Side-chain preferences of an antibody Fv against a blue copper domain protein

The target was a blue (type 1) copper domain-containing protein from Burkholderiales, possibly a single domain of it: MRFDPPDLTVARGDHVVWINKDLFPHTATSDAKAFDSRDIAPDASWSHVVRETGRYMYSCTLHPTMHAVLNVR

The starting binder was an antibody Fv: VH: QVQLVQSGAEVKKPGASVKVSCKASGYTSTTYIIHWVRQAPGQGLEWMGYINFYSGETNYHQNFKDRVTMTRDTSISTAYMELSRLRSDDTAVYYCARSTSMMTSTGGFNPWGQGTTVTVSS VL: DIVMSQSPSSLSASVGDRVTITCKSSQSLSLGNGYNNFLAWYQQKPGKSPKLLIYWAIWRASGVPDRFSGSGSGTDFTLTISSLQPEDFATYYCQQFRNGYTFGQGTKLEIK

Modelled complex:
């Protein structure tokens, strides 16, 4: 279980979609509370827009070893 | 600004092979997918396959699986598409285009390369 | 392959007209309970590469004028240009990316 890609670069205003293809729920939750998907059920998705540039570390709160970075330019 | 810059036009004879390059510039990440799409004169867009630039993993459309090879060189940020056993109906403009991966995605292909014209004539 | 059918294949219109192009998929482009539809729209002018207009069925790509809008869900999708400008005469393609990658056959939009 891991985020793919573990390091994604997007532009400000891009609509980013997290797609859960696992059999378990996941979250995409930023360390700085910039975003929190809550539970993304199996076969579900969640979308978000980051309007400020920055490097956003996030993890799955249900699986603490799952980490990723969203870079917003 | 991210750009994809492709190699120049090619003229080939039937039975030959062609290898088109696609160089990414304006960013340093390798966590993207390069797609190859072709367009025959006066026709629509035809997806050929992709390479995951990070993993090197490929996925080819069934129509090209026996003749296409996609590779990449991470040290020069360049993807390649090689099509073998060319025939006249392979005459087309060949595009590379970028997407994100399938799990965390911005959707759609953006940007596209400028295209490479490949002409196959006897 | 998921088949993508566009309608119409070609269309003539005048500057200022409202134009609607439709795209129908052979299978649903939504995922399970997801609200996101795996569909994009592209504009292509003669001699140029395609340009992304709409992603996730409804969102405009950066720099795309707000006269372009996408709508629809499931199997039926629409691209609307609310007031045509001279630079909008082009060929338009829909594309699914739910399972594999398939383009519609294109819709050529010509000046009347």
């Amino acid at each position: 279980m891991r985020f793919d890609p573990p390091d994604l670069t997007v532009a400000r205003g891009d609509h980013v979609v997290w797609i859960n293809k696992d059999l378990f729920p996941h979250t995409a939750t930023s360390d700085a509370k910039a975003f929190d998907s809550r539970d993304i059920a199996p076969d579900a998705s969640w979308s978000h827009v980051v309007r400020e540039t920055g490097r956003y570390m996030y993890s799955c709160t249900l699986h603490p070893t799952m980490h990723a970075v969203l870079n917003v330019r | 600004q991210v750009q994809l810059v492709q190699s120049g036009a090619e003229v080939k004879k039937p039975g030959a092979s062609v290898k088109v390059s696609c160089k990414a510039s304006g960013y340093t990440s390798t966590t993207y997918i390069i797609h190859w799409v072709r367009q025959a004169p006066g026709q629509g867009l035809e997806w050929m396959g992709y390479i995951n630039f990070y993993s090197g993993e490929t996925n080819y459309h069934q129509n090209f699986k026996d003749r296409v090879t996609m590779t990449r060189d991470t040290s020069i940020s360049t993807a390649y598409m090689e099509l073998s056993r060319l025939r006249s109906d392979d005459t087309a403009v060949y595009y590379c285009a970028r997407s994100t991966s399938m799990m965390t995605s911005t959707g759609g292909f953006n940007p596209w390369g400028q295209g490479t014209t490949v002409t196959v004539s006897s | 392959d998921i088949v993508m059918s566009q309608s119409p294949s070609s269309l003539s219109a005048s500057v200022g007209d409202r134009v609607t192009i439709t795209c129908k998929s052979s299978q649903s482009l939504s995922l399970g309970n997801g609200y996101n539809n795996f569909l994009a729209w592209y504009q292509q002018k003669p001699g140029k590469s395609p340009k992304l207009l709409i992603y996730w069925a409804i969102w405009r790509a950066s720099g795309v004028p707000d006269r372009f809008s996408g709508s629809g869900s499931g199997t039926d999708f629409t691209l609307t240009i609310s007031s045509l400008q001279p630079e909008d005469f082009a060929t338009y393609y829909c594309q699914q990316f739910r399972n594999g990658y398939t383009f519609g056959q294109g819709t050529k939009l010509e000046i009347k």

The site comprised target strand residues, including Val17, Trp18, Ile19 and Asp43 to Ser47, and loop residues such as Arg2 to Pro5 and His15. Binder residues are prefixed H: (heavy) or L: (light), target residues are unprefixed, and numbering is sequential along each chain. All structures and outcomes came from computation, not from experiment. Each candidate was built on, and compared with, the best design so far, termed the reference.

The first candidate carried L:p.Asn36His in CDR-L1, where the asparagine's contacts were unknown because the starting Fv could not be placed reliably. The mutation merited attention because it improved predicted binding, and it entered the reference. L:His36 lay against Val17, Ser45, Trp46 and Ser47 and hydrogen-bonded to both serines. A ring combining a flat face with polar nitrogens probably suited this mixed surface.

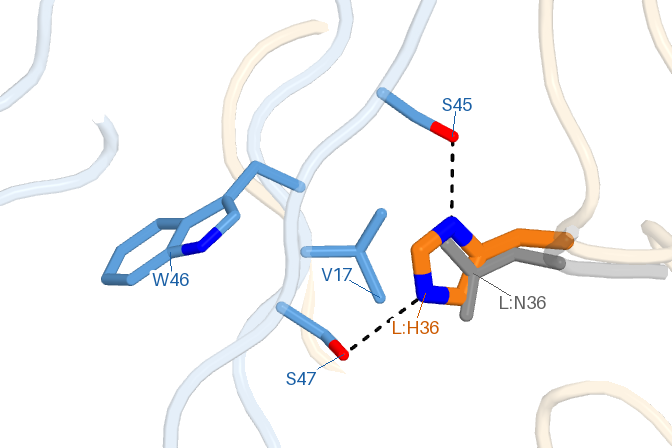
L:p.Asn36His, with the old side chain in gray, the new in orange, and target Val17, Ser45, Trp46 and Ser47 in blue. In every panel, a dashed line is a polar contact in that particular model; the discussion ignores those that don't recur across predictions.

In CDR-H3, H:p.Thr104Lys replaced a threonine that touched Trp18 and shared a backbone hydrogen bond with Asp4. It was predicted to reduce affinity greatly relative to the reference and was discarded. No dependable binding arrangement remained, perhaps because a long, charged side chain could not be accommodated beside Trp18.

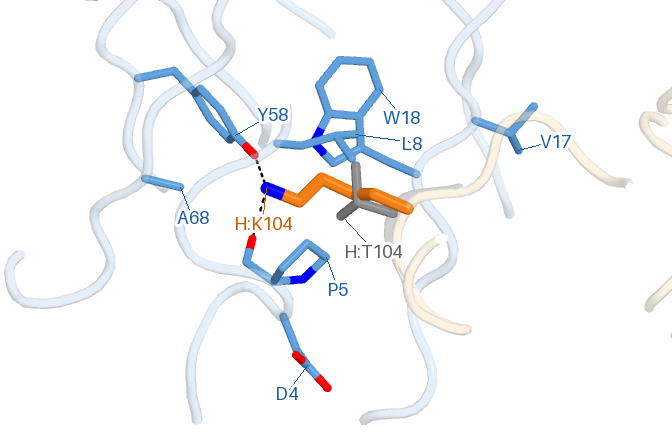
H:p.Thr104Lys among target residues including Asp4, Leu8, Trp18 and Tyr58.

L:p.Trp59Phe altered a CDR-L2 tryptophan that contacted His15 and Val17 and hydrogen-bonded to the former. This candidate was expected to bind more weakly than the reference, which stood. Phenylalanine kept only the His15 packing, while L:Asn33 and L:Gly34 lost hydrogen bonds to the Pro42–Asp43 backbone. The smaller ring apparently could not span the surface covered by the indole.

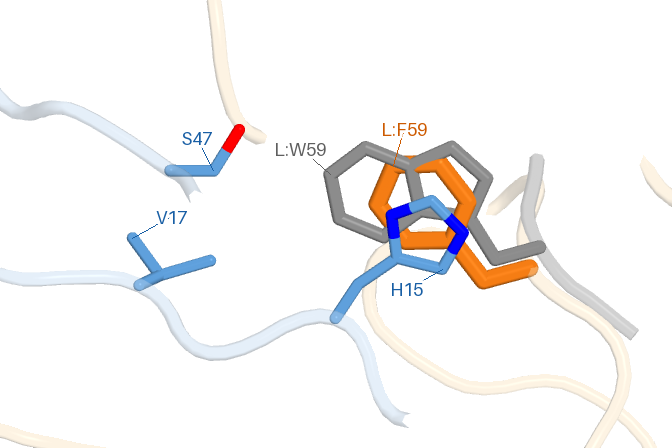
L:p.Trp59Phe with target His15, Val17 and Ser47.

H:p.Ser105Thr added a methyl group to a CDR-H3 residue whose backbone hydrogen-bonded to that of Val17. Should the binder carry it, the prediction ran, affinity would fall, so serine stayed. The Val17 bond survived, but L:Asn33 and L:Gly34 lost their backbone bonds to Asp43. Branching may have shifted the Fv on the target, although the local contacts offered no explanation.

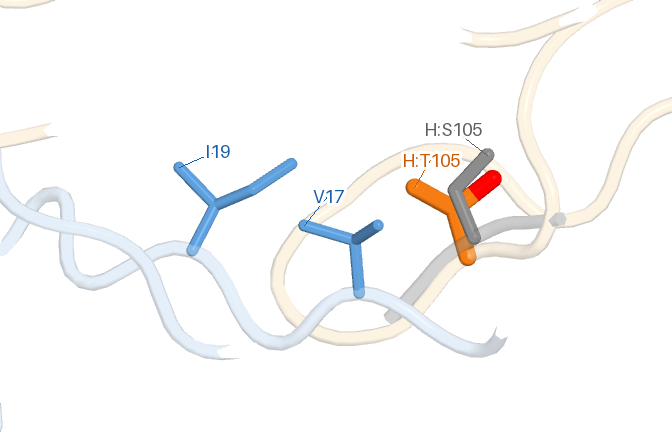
H:p.Ser105Thr beside target Val17 and Ile19.

H:p.Thr104Val exchanged a hydroxyl for a methyl on the threonine that met Trp18 and the Asp4 backbone. As long as it was included, the binder was predicted to outbind the reference by a wide margin, and it was adopted. Valine preserved both interactions and also packed against Asp4. Together with the lysine result, this suggested a niche for a compact, nonpolar side chain.

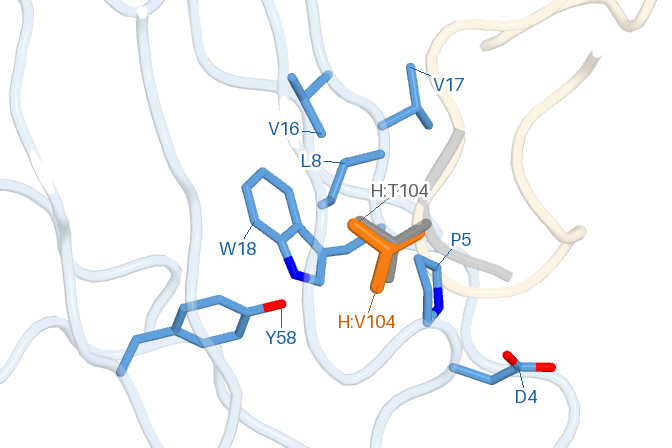
H:p.Thr104Val among target residues including Asp4, Leu8, Val16 and Trp18.

H:p.Met103Phe replaced a CDR-H3 methionine that lay along Arg2, Phe3 and Asp4 and formed a backbone hydrogen bond with Ile19. The change severely hurt modelled binding and was rejected. Phenylalanine retained the Ile19 bond and touched Asp4 and Lys21, but left Arg2 and Phe3, while H:Ser101 lost a hydrogen bond to Asp4. A rigid ring probably could not follow this loop as flexible methionine did.

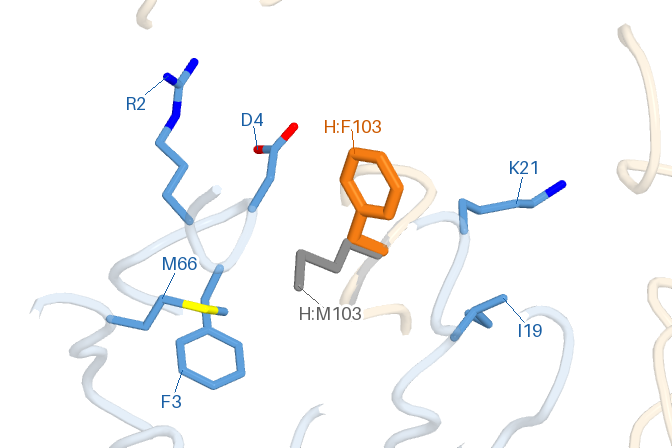
H:p.Met103Phe with target Arg2, Phe3, Asp4, Ile19, Lys21 and Met66.

H:p.Ser101Thr concerned a CDR-H3 serine that rested against Asp4 and hydrogen-bonded to both its backbone and its side chain. The mutation was of interest because it left predicted binding about the same, and the reference was kept. Threonine maintained the packing and the bond to the backbone, which suggested that the lost bond to the carboxylate contributed little.

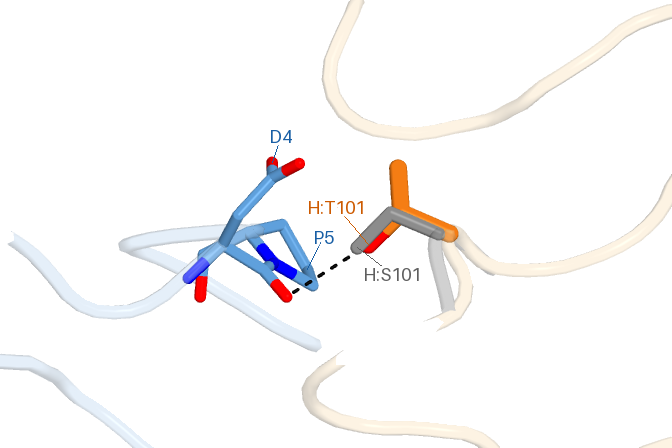
H:p.Ser101Thr beside target Asp4 and Pro5.

L:p.Trp59Phe was then applied to the reference containing H:Val104, in which the tryptophan touched His15 and Val17 without a hydrogen bond. It was predicted to reduce affinity and was again set aside. The Val17 contact disappeared, as did the bond from H:Ser101 to the Asp4 side chain. The indole's reach thus seemed more relevant than its hydrogen bonding.

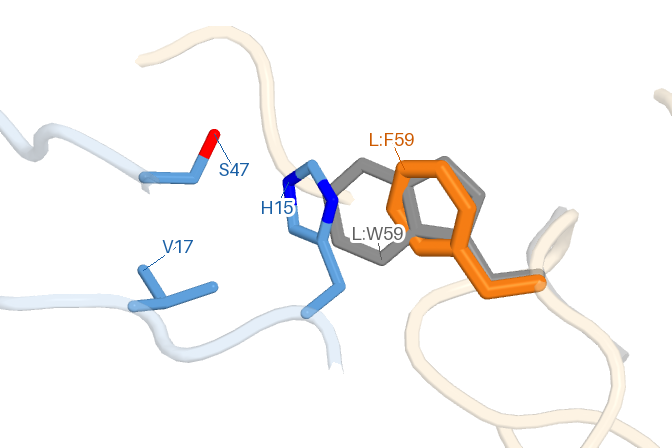
L:p.Trp59Phe near target His15, Val17 and Ser47.

In the framework, L:p.Tyr55Trp replaced a tyrosine that leaned on His15 and hydrogen-bonded to its backbone. The candidate was expected to bind less tightly than the reference and was not retained. Tryptophan contacted Asp14 instead, and H:Ser101 again lost its bond to the Asp4 side chain. The larger ring may have been too bulky to settle beside His15.

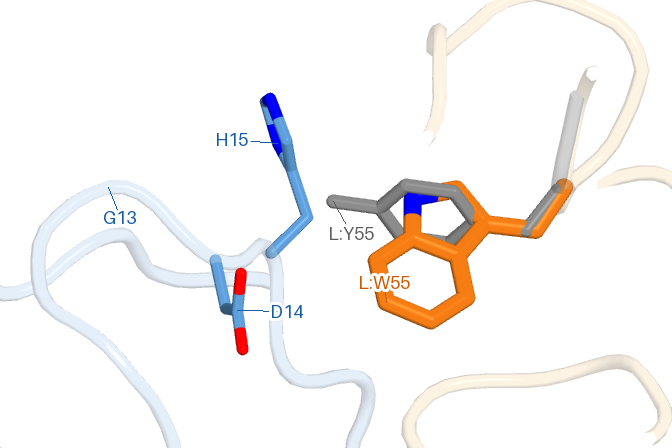
L:p.Tyr55Trp with target Gly13, Asp14 and His15.

L:p.Tyr35Phe removed the hydroxyl from a CDR-L1 residue with no persistent target contact. Were the binder to carry it, computed affinity would hold steady, so the reference was unchanged. Phenylalanine likewise stayed off the target, which probably explained the tolerance. L:Leu31 gained contact with Ala44 and L:Asn33 a hydrogen bond to the Ser45 backbone, without evident benefit.

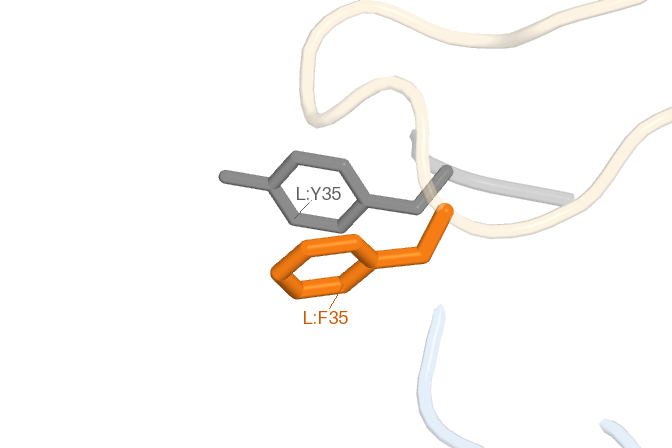
L:p.Tyr35Phe, with no target residue near enough to be drawn.

Also in CDR-L1, L:p.Gly32Lys replaced a glycine that only grazed Asp43. With this mutation included, the binder was predicted to outbind the reference, and it was carried forward. L:Lys32 packed against Asp43 and hydrogen-bonded to it through the lysine's backbone. A positive charge near the aspartate may also have helped, although no salt bridge was identified.

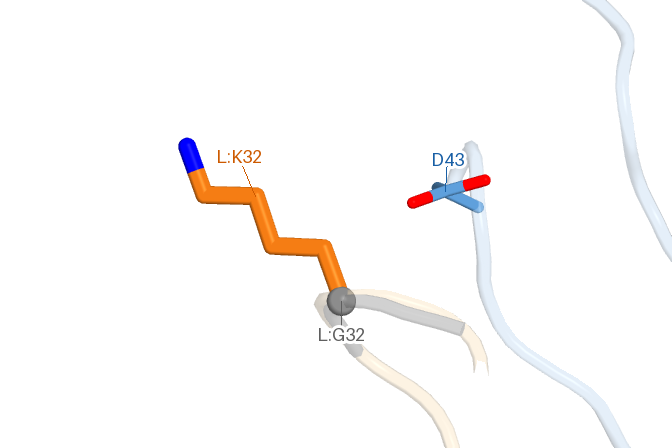
L:p.Gly32Lys beside target Asp43.

H:p.Met103Phe recurred on this reference, where methionine still covered Arg2, Phe3 and Asp4 and paired with the Ile19 backbone. The change again hurt predicted binding greatly, and methionine was kept. Phenylalanine once more traded Arg2 and Phe3 for Lys21, this time with no losses elsewhere, strengthening the inference that local fit was responsible.

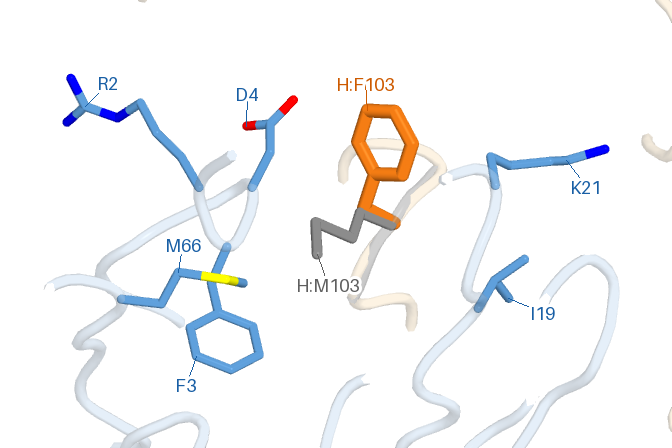
H:p.Met103Phe among target residues including Arg2, Phe3, Asp4 and Lys21.

H:p.Val104Thr restored threonine where valine touched Asp4 and Trp18 and bonded to the Asp4 backbone. The reversion merited attention because it sharply impaired predicted binding, so valine remained. The backbone bond and Trp18 contact persisted, but the packing against Asp4 was lost. Because the two side chains are nearly alike in shape, polarity was the likely cause.

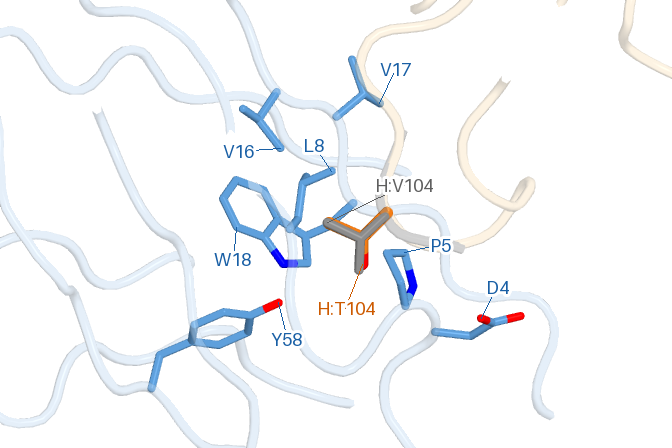
H:p.Val104Thr among target residues including Asp4, Leu8, Val16 and Trp18.

L:p.Tyr55Asn changed the framework tyrosine that contacted His15 and hydrogen-bonded to its backbone. Compared with the reference, it was predicted to enhance affinity, and it was adopted. Asparagine made no lasting target contact, and packing was also lost between L:Trp56 and Ile19 and between L:Trp59 and Val17. The contacts did not explain the gain, though relief of crowding would fit both this result and that for tryptophan.

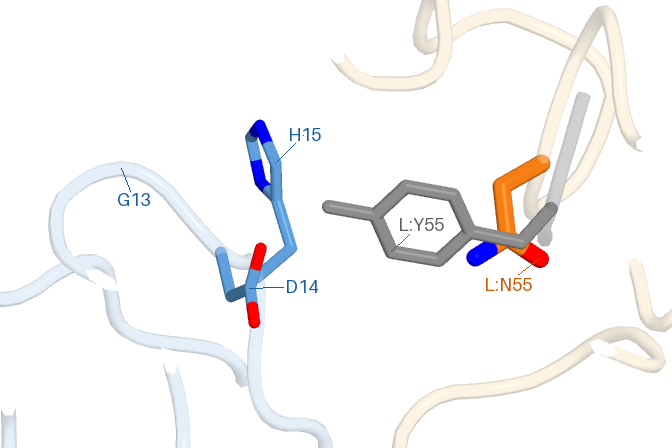
L:p.Tyr55Asn with target Gly13, Asp14 and His15.

H:p.Thr106Tyr enlarged a CDR-H3 residue that lightly brushed Val10 and His15. The candidate was expected to bind far more weakly than the reference and was discarded. Tyrosine only skimmed His15; L:Trp59 gained a hydrogen bond to that residue, while L:Lys32 lost its packing against Asp43. The ring may have lacked room, but these modest shifts did not account for so large an effect.

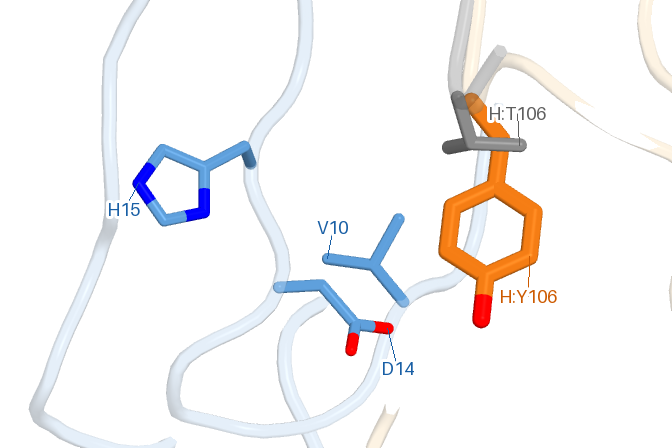
H:p.Thr106Tyr near target Val10, Asp14 and His15.

The best design overall combined H:p.Thr104Val with L:p.Gly32Lys/p.Asn36His/p.Tyr55Asn. It had a confidently modelled interface and was predicted to bind far better than the starting Fv: VH: QVQLVQSGAEVKKPGASVKVSCKASGYTSTTYIIHWVRQAPGQGLEWMGYINFYSGETNYHQNFKDRVTMTRDTSISTAYMELSRLRSDDTAVYYCARSTSMMVSTGGFNPWGQGTTVTVSS VL: DIVMSQSPSSLSASVGDRVTITCKSSQSLSLKNGYHNFLAWYQQKPGKSPKLLINWAIWRASGVPDRFSGSGSGTDFTLTISSLQPEDFATYYCQQFRNGYTFGQGTKLEIK

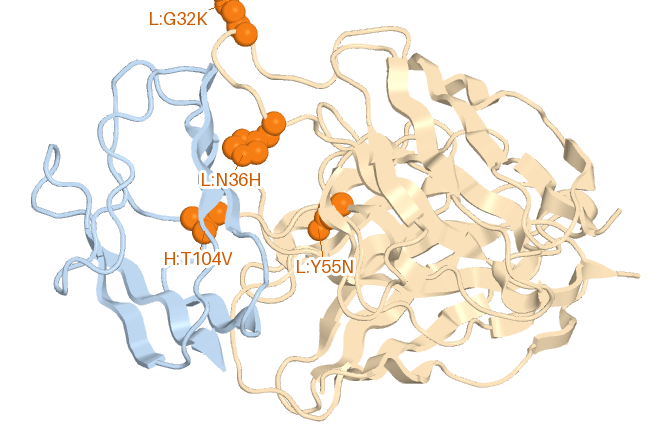
The final complex, with the target in pale blue, the binder in pale orange, and side chains differing from the start as orange spheres.

Taken together, the predictions favored an interface carried by CDR-H3 and CDR-L1. In CDR-H3, the backbones of H:Met103, H:Val104 and H:Ser105 paired with Ile19, Asp4 and Val17, respectively, and the preferred side chains were a flexible hydrophobic one, a compact nonpolar one and a small unbranched one. In CDR-L1, the predictions favored a hydrogen-bonding ring, L:His36, against Ser45 and Ser47, and L:Lys32 beside Asp43. Near His15, they preferred the large indole of L:Trp59 but the small, polar L:Asn55.

Conservative mutations of H:Ser101 and L:Tyr35 were tolerated without gain. The substitutions to avoid, on these predictions, were chiefly aromatic rings in place of H:Met103 or H:Thr106 and polar or charged residues in place of H:Val104, followed by branching at H:Ser105, a smaller ring at L:Trp59 and bulk at L:Asn55.